Designing a minibinder against an Hsp90 ATPase activator homologue

A tryptophan on one of the target's helices sits where two loops of the starting binder meet the surface. The target is an Activator of Hsp90 ATPase homologue 1/2-like C-terminal domain-containing protein from Pseudomonadota, and the binder is a 72-residue minibinder. Every structure and binding outcome here is a computer prediction, and nothing is measured.

Target sequence: MKDEFGIRVDDSTVRFERVLPGPIEKAWSYLADSDKRAQWFTSGALPAKVGEPFEMTFHHADYSPHKSPPPPGYENVDREPQKMTSILLALEPPHRLAFTFGKPIADGQYSEVDIRLTPTADGKVKLTLTHSKLPDRAYALNISGGWHSHLSMLQHRAEDRVPPSIWDIWRQLQGVYDKRYD

Starting binder: MVFLNPEFMPKEEFEKIAKIVEENLPDDEDSLKVQASKLYDLMDEKGMGPEMFGSREVLLIFLREAKKYLAQ

The two are predicted to dock like this:
Amino acid sequence: MKDEFGIRVDDSTVRFERVLPGPIEKAWSYLADSDKRAQWFTSGALPAKVGEPFEMTFHHADYSPHKSPPPPGYENVDREPQKMTSILLALEPPHRLAFTFGKPIADGQYSEVDIRLTPTADGKVKLTLTHSKLPDRAYALNISGGWHSHLSMLQHRAEDRVPPSIWDIWRQLQGVYDKRYD
Amino acid sequence: MVFLNPEFMPKEEFEKIAKIVEENLPDDEDSLKVQASKLYDLMDEKGMGPEMFGSREVLLIFLREAKKYLAQ
């Protein structure tokens, strides 16, 4: 199994690991700073206090100067900002950011994203992203293609490389997680 | 998010999916898994690009949301 691919930790949980350049404060800025987070994920100021809601805005067209079409029927996702409200679950600089993801799925329960940064012995930083409380395999498959694609953008940006279109990365993942996950 | 959740789909595009479900996938015929696979095929026939979901099983998410929408 390649390190860049997510794993299904259990029926409700997926996990990704990526190694980013150090120091840890640089890696942390790609999670904590609105402008830097927007390069691979969302803009939006984090609230100061755990338990507070905050708005995250996706700017898919701004991740890369390279353009490829989004899927048919999703063209406005690329043209227009998309908004998500999350609740802050943890903010522990420079090591941990956790938040709820999107709307409640079933029974009013949110899925949860927990991102942890750990320095490595060679001066790099291991990022571990865990998305838990997913209701079934369909959600695990869907979210894993998304995280793989977004984390690839993060990897490029943190390495000072120009990323490809996120849609090119996503397109390469068709069927991949379906084969990898039980 | 490149997680193609119904939440991020434009209402007009989601309503196209809901209409396909309403017209072709009545509640009392097939299991939800079979219906999701049929939804995939119907979307593909209409050029809606369902391959970008990465799996036929992902369409269960859209099927369930469409059925909720139609029940309102």

The binder's N-terminal loop lies against aromatic target residues, including F58, Y74, F101 and that tryptophan, W170. A second loop, around binder positions 51 to 55, leads into helix 3, which meets the target between D136 and N142. All mutations are in the binder. Each variant is made from the running best and compared with it, beginning with the starting design.

Is the variant with F3P, E13A, E51L and K68W a better, worse or equivalent binder? Result: a far worse one, by prediction, with no reliable placement on the target. Binder F3 normally rests against target F101, N142 and I143, and proline removes its ring while constraining the backbone. That is a plausible cause, since the other three positions make only light contact, but it is not isolated.

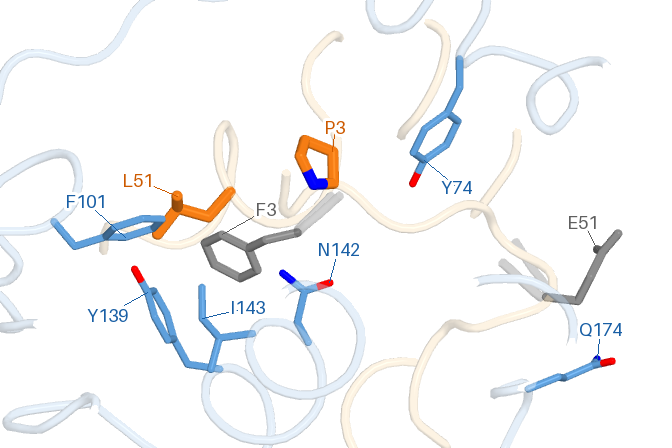
F3P and E51L near target F101, N142, I143 and Q174, with old side chains gray, new ones orange and target residues blue. Dashes in these pictures mark polar contacts in a single prediction; only those that persist from model to model count as bonds in the text.

How do V2L, F8Y and I61V look for binding? Result: poor, as predicted binding deteriorates. Binder L2 keeps valine's nonpolar neighbours but loses the backbone hydrogen bond to target H150. Y8 leaves target F58 and M84 for Q82, and the shorter V61 in helix 3 no longer reaches target N142. Even conservative substitutions can shed contacts.

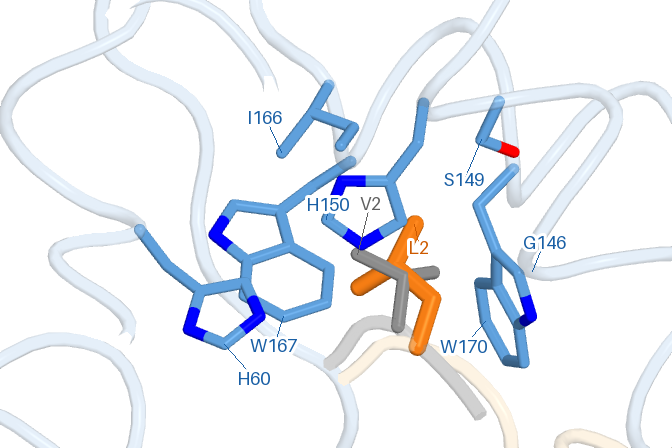
V2L beside target H150, I166, W167 and W170.

What do F3Y, L4F and V58T mean for binding? Result: reduced binding is predicted. Binder Y3 keeps the contacts of F3, but F4 gives up target Y74 and W170, gaining a backbone hydrogen bond to N142. T58 loses target L141. Elsewhere, binder E7 gains a salt bridge to target K103, while binder S55 loses its hydrogen bond to target D178.

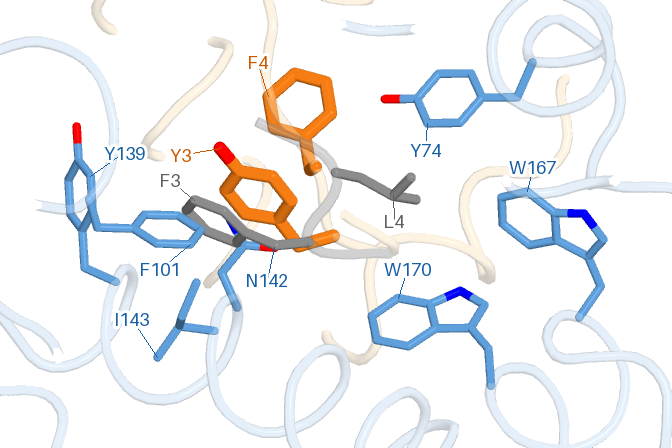
F3Y and L4F among target Y74, F101, N142 and W170.

Could L4V, M9L, S55R and I61M cost the binder some of its grip? Result: yes, the predicted grip loosens greatly, and no dependable complex emerges. Binder L4 and M9 both lean on target Y74, S55 bonds to target D178, and I61 covers target A138, Y139 and N142. With all of them changed, the blame cannot be assigned.

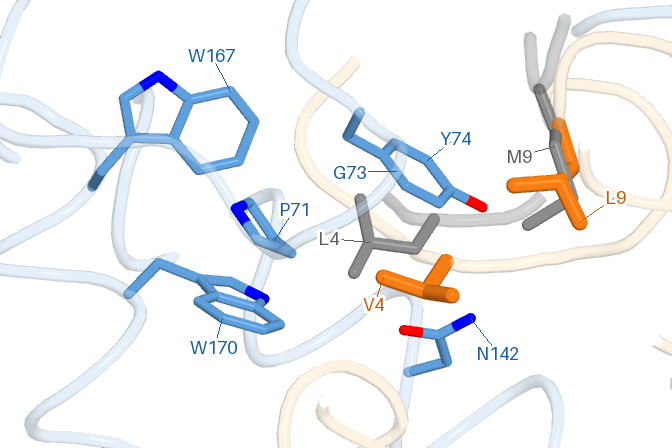
L4V and M9L near target Y74 and W170.

Does V58T alone make a better, worse or equivalent binder? Result: a worse one is predicted. Binder V58, in helix 3, contacts target L141 and N142, whereas threonine keeps only N142. The two side chains are similar in shape, so swapping a methyl for a hydroxyl probably suits the leucine surface poorly. The binder's S55 hydrogen bond disappears again, and its F8 slips off target F58.

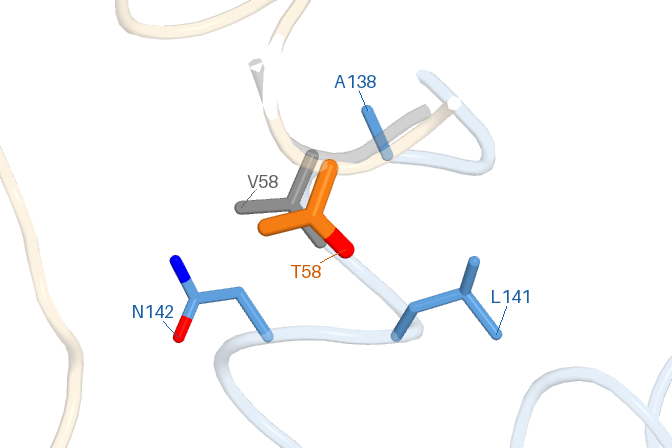
V58T beside target A138, L141 and N142.

How do S55T, I61V and K68V look for binding? Result: poor, with weaker binding expected. Binder T55 stays against target D178 without serine's hydrogen bond, V61 again falls short of target N142, and V68 makes no lasting contact. The N-terminal loop also rearranges: M1 leaves target G146, W147 and H150 as V2 and F3 find additional partners.

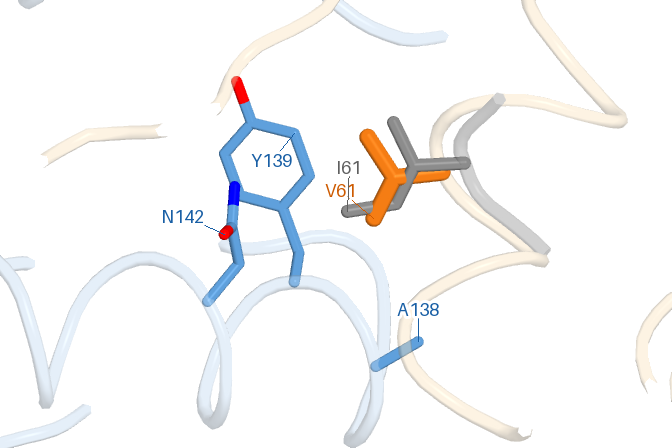
I61V beside target A138, Y139 and N142.

What is the binding consequence of E7I, F8G, E51D and E57F? Result: greatly reduced predicted binding, without a trustworthy arrangement of the two proteins. The variant removes the binder side chains that hydrogen bond to the backbone of target K103 (E7), cover target F58 and M84 (F8), and form a salt bridge with target R137 (E57). Any of these losses could matter.

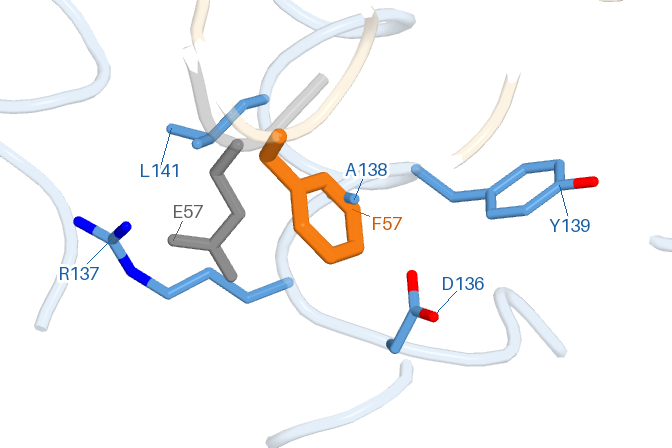
E57F, overlaid on the earlier design's pose, near target R137, A138 and L141.

Could E57N by itself loosen the grip? Result: yes, sharply in the prediction, and the binder's position becomes uncertain. Binder E57 lies along target R137, A138 and L141. Asparagine is shorter and neutral, so it removes a possible repulsion from target D178 but also the salt bridge to R137. The attraction and the longer reach appear to count for more, which also fits the variant containing E57F.

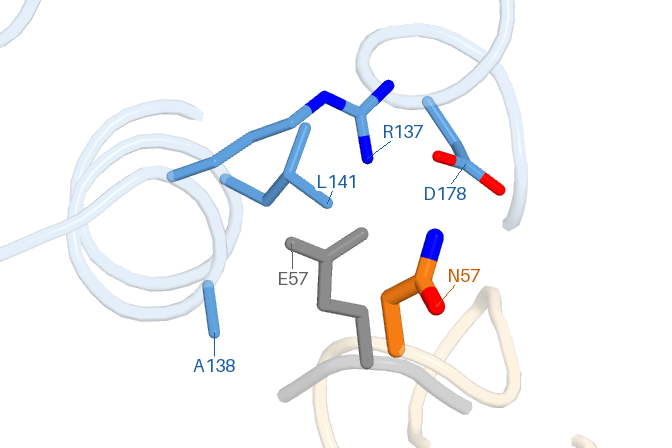
E57N near target R137, A138, L141 and D178.

Does P26A give a better, worse or equivalent binder? Result: a better one, according to the model, and it becomes the running best. Neither proline nor alanine at this binder loop position makes sustained contact with the target, so direct contacts do not explain the gain. A freer backbone might help indirectly.

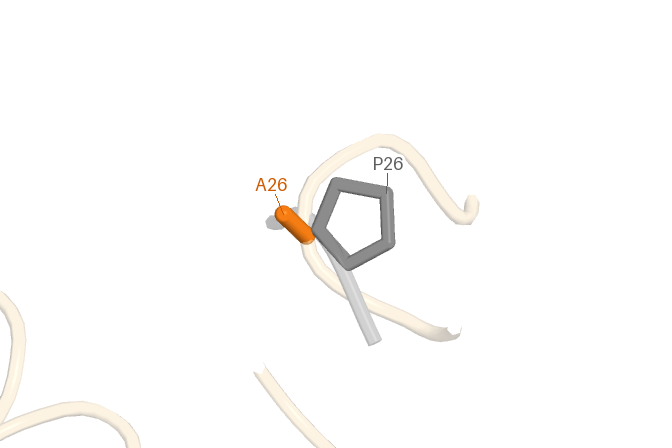
P26A, with no target residue close enough to draw.

How do F8I, E51D, G54I and F62M look for binding? Result: very poor, as predicted binding collapses and no clear docking remains. In the running best, binder F8 sits against target Q82, while the other three only graze the target. Branched isoleucine may restrict the loop at position 54, or the lost rings may matter, but this variant cannot separate those ideas.

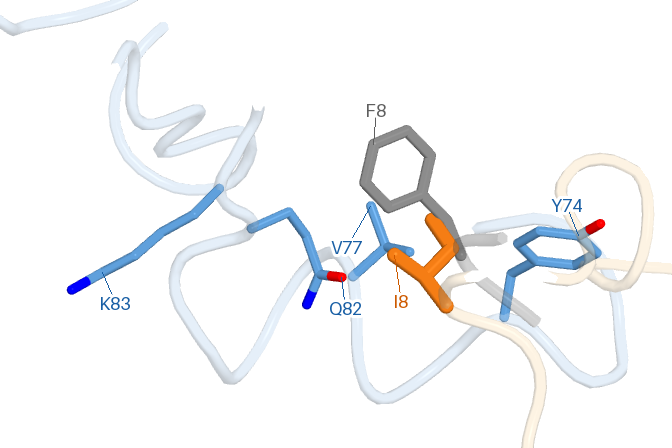
F8I, overlaid on the earlier design's pose, near target Y74, V77, Q82 and K83.

What does S55R alone do to binding? Result: predicted binding is greatly reduced, and the model cannot place the binder with assurance. Binder S55 hydrogen bonds to target D178, so arginine might seem a natural charge partner. The likelier reading is that this spot has room only for a small side chain, consistent with the earlier variant containing S55R.

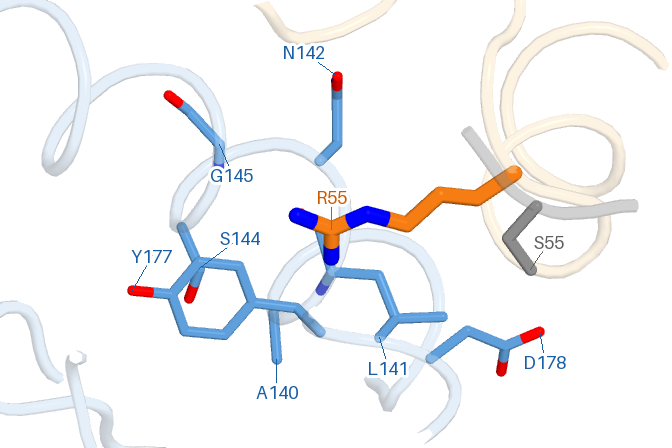
S55R, overlaid on the earlier design's pose, near target L141, N142, G145 and D178.

Could V2Y, L4Y, P10D and G54Q cost the binder some grip? Result: yes, a great deal by prediction, leaving no credible bound structure. Binder V2 fits against target F58, H60 and H150, and L4 against target P71, Y74 and W170. Two tyrosines may crowd this region together, although the changes at P10, beside target N76, and at G54 could also contribute.

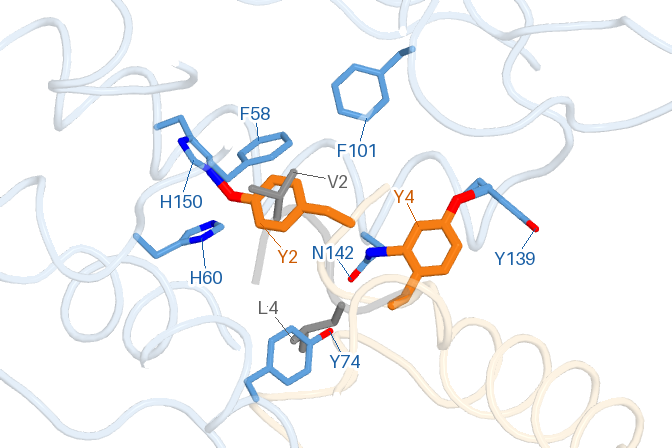
V2Y and L4Y among target F58, H60, Y74 and H150.

Do F3Y, P10N and V58D make a better, worse or equivalent binder? Result: a far worse one is expected, with the docking unresolved. Binder F3 here occupies a largely nonpolar patch of target F101, I143, G146 and W147, and P10 touches target N76. V58D puts a charge where valine meets target L141. That is suspect given V58T, though not tested separately.

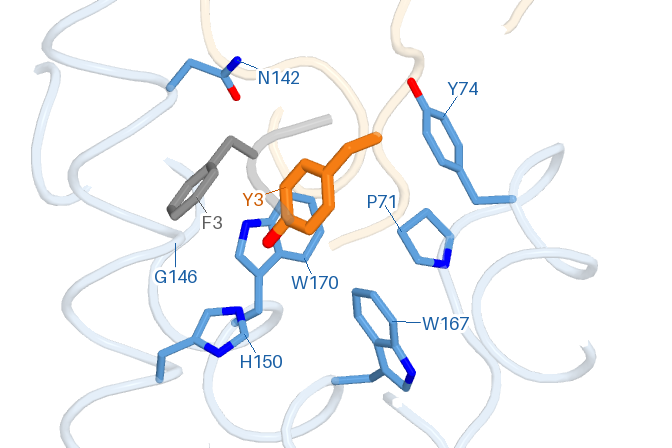
F3Y, overlaid on the earlier design's pose, near target Y74, N142, G146 and W167.

How do M1Q, F3H, L4F and E51Y look for binding? Result: very poor, with a steep predicted decline and no well-defined complex. Glutamine and histidine make the binder's N-terminus more polar where it meets target G146, F101 and W147, which may weaken its hydrophobic burial. The changes at L4, against target W170, and at E51, near target Q174, complicate that reading.

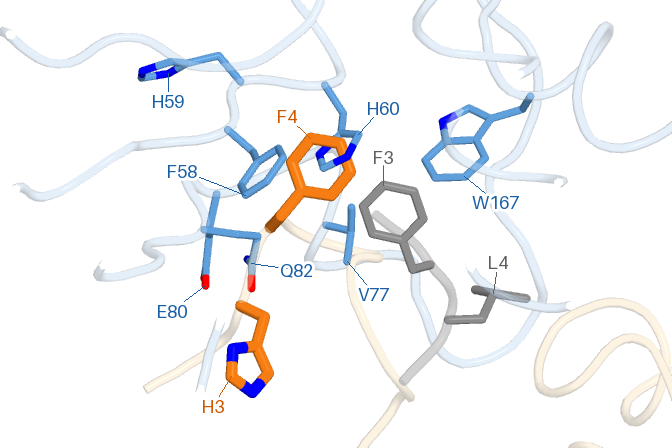
F3H and L4F, overlaid on the earlier design's pose, near target F58, H60, V77 and W167.

What is the binding consequence of L4Y, N5S and E13Y? Result: enhanced binding is predicted, and all three enter the running best. Binder Y13, in helix 1, rests against target Y74, where glutamate touched G73. Yet Y4 gives up target P71, Y74 and W170, and S5 loses the backbone hydrogen bond to Y74, both merely brushing N142. Binder F3 moves from target F101 and I143 to Y74 and W167, and M1 gains target F41. The benefit may come from this repacking as a whole.

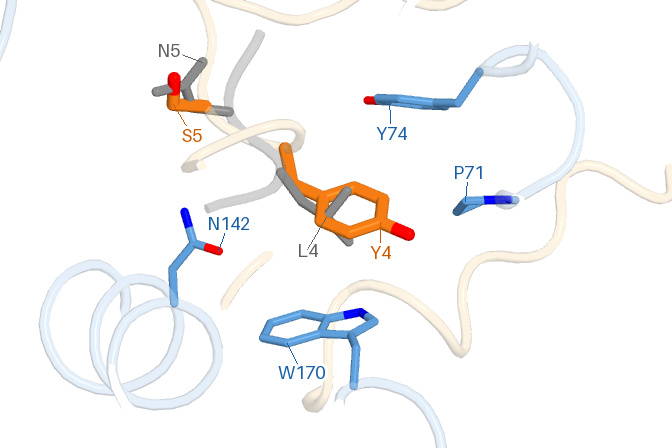
L4Y and N5S near target P71, Y74, N142 and W170.

Could Y4L, P10S, E51W and G54Q cost the binder some of its grip? Result: no, the predicted grip tightens, and this becomes the running best. The binder shifts, with the restored L4 regaining target P71, Y74 and W170. S10 trades contact with target Y74 and V77 for a backbone hydrogen bond to G73, and W51 leaves target Q174 for R171, a favorable type of partner for an aromatic ring. Q54 keeps the backbone bond to target G175, adds one to Q174 and reaches W170 and L173. G54Q also appeared in a much weaker predicted binder, so context matters and no single mutation earns the credit.

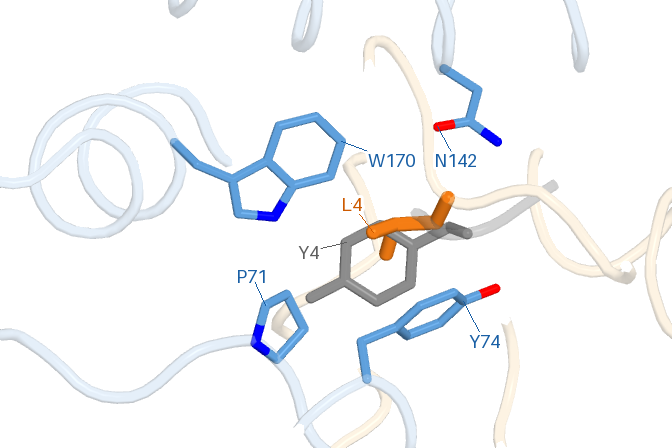
Y4L beside target P71, Y74, N142 and W170.

Do S5T, Y13L and Q54E give a better, worse or equivalent binder? Result: a far worse one in the prediction, with no convincing binding position. In the running best, binder S5 again hydrogen bonds to target Y74 through the backbone, Y13 covers target P72 and G73, and Q54 lies against target W170 and L173. Glutamate may be unwelcome beside those nonpolar residues and acidic target D178, but the other mutations could be responsible.

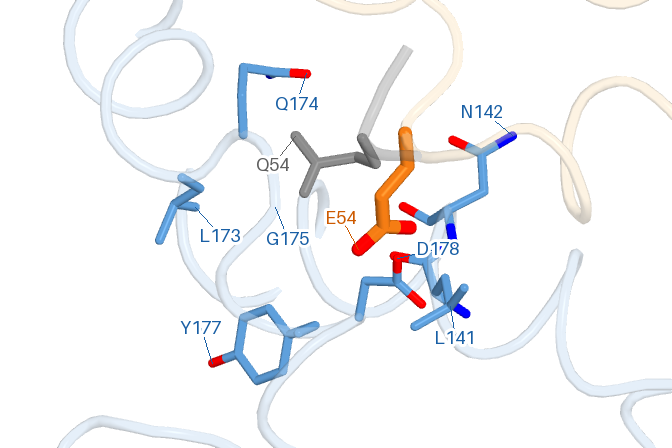
Q54E, overlaid on the earlier design's pose, near target L173, Q174, G175 and D178.

The best design overall carries N5S, P10S, E13Y, P26A, E51W and G54Q, with leucine back at position 4. It is predicted to bind far better than the start, and its interface is modelled with confidence.

Final binder: MVFLSPEFMSKEYFEKIAKIVEENLADDEDSLKVQASKLYDLMDEKGMGPWMFQSREVLLIFLREAKKYLAQ

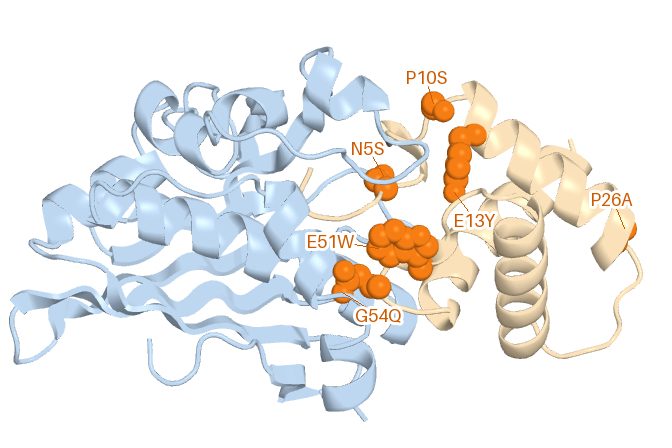
The final complex, with the target pale blue, the binder pale orange and side chains that differ from the start as orange spheres.

For this target, the predictions favor a hydrophobic N-terminal loop on the binder. V2 fits among target F41, F58, F101 and W147, F3 meets F101, Y139 and I143, and L4 lies against Y74 and W170. Binder M1, F8 and M9 also gather around target Y74. In the second loop they favor a small serine at 55 beside target D178 and, as part of a combination, tryptophan at 51 against target R171 and neutral glutamine at 54 against W170.

Along helix 3, the predictions favor glutamate at 57 for target R137 and nonpolar valine at 58, while I61 covers target A138, Y139 and N142 and R64 pairs with target D136. The clearest things to avoid, each tested alone, are arginine at 55, asparagine at 57 and threonine at 58. Shortening I61 and replacing V2, F3 or F8 also look risky, though that evidence comes only from combined mutations.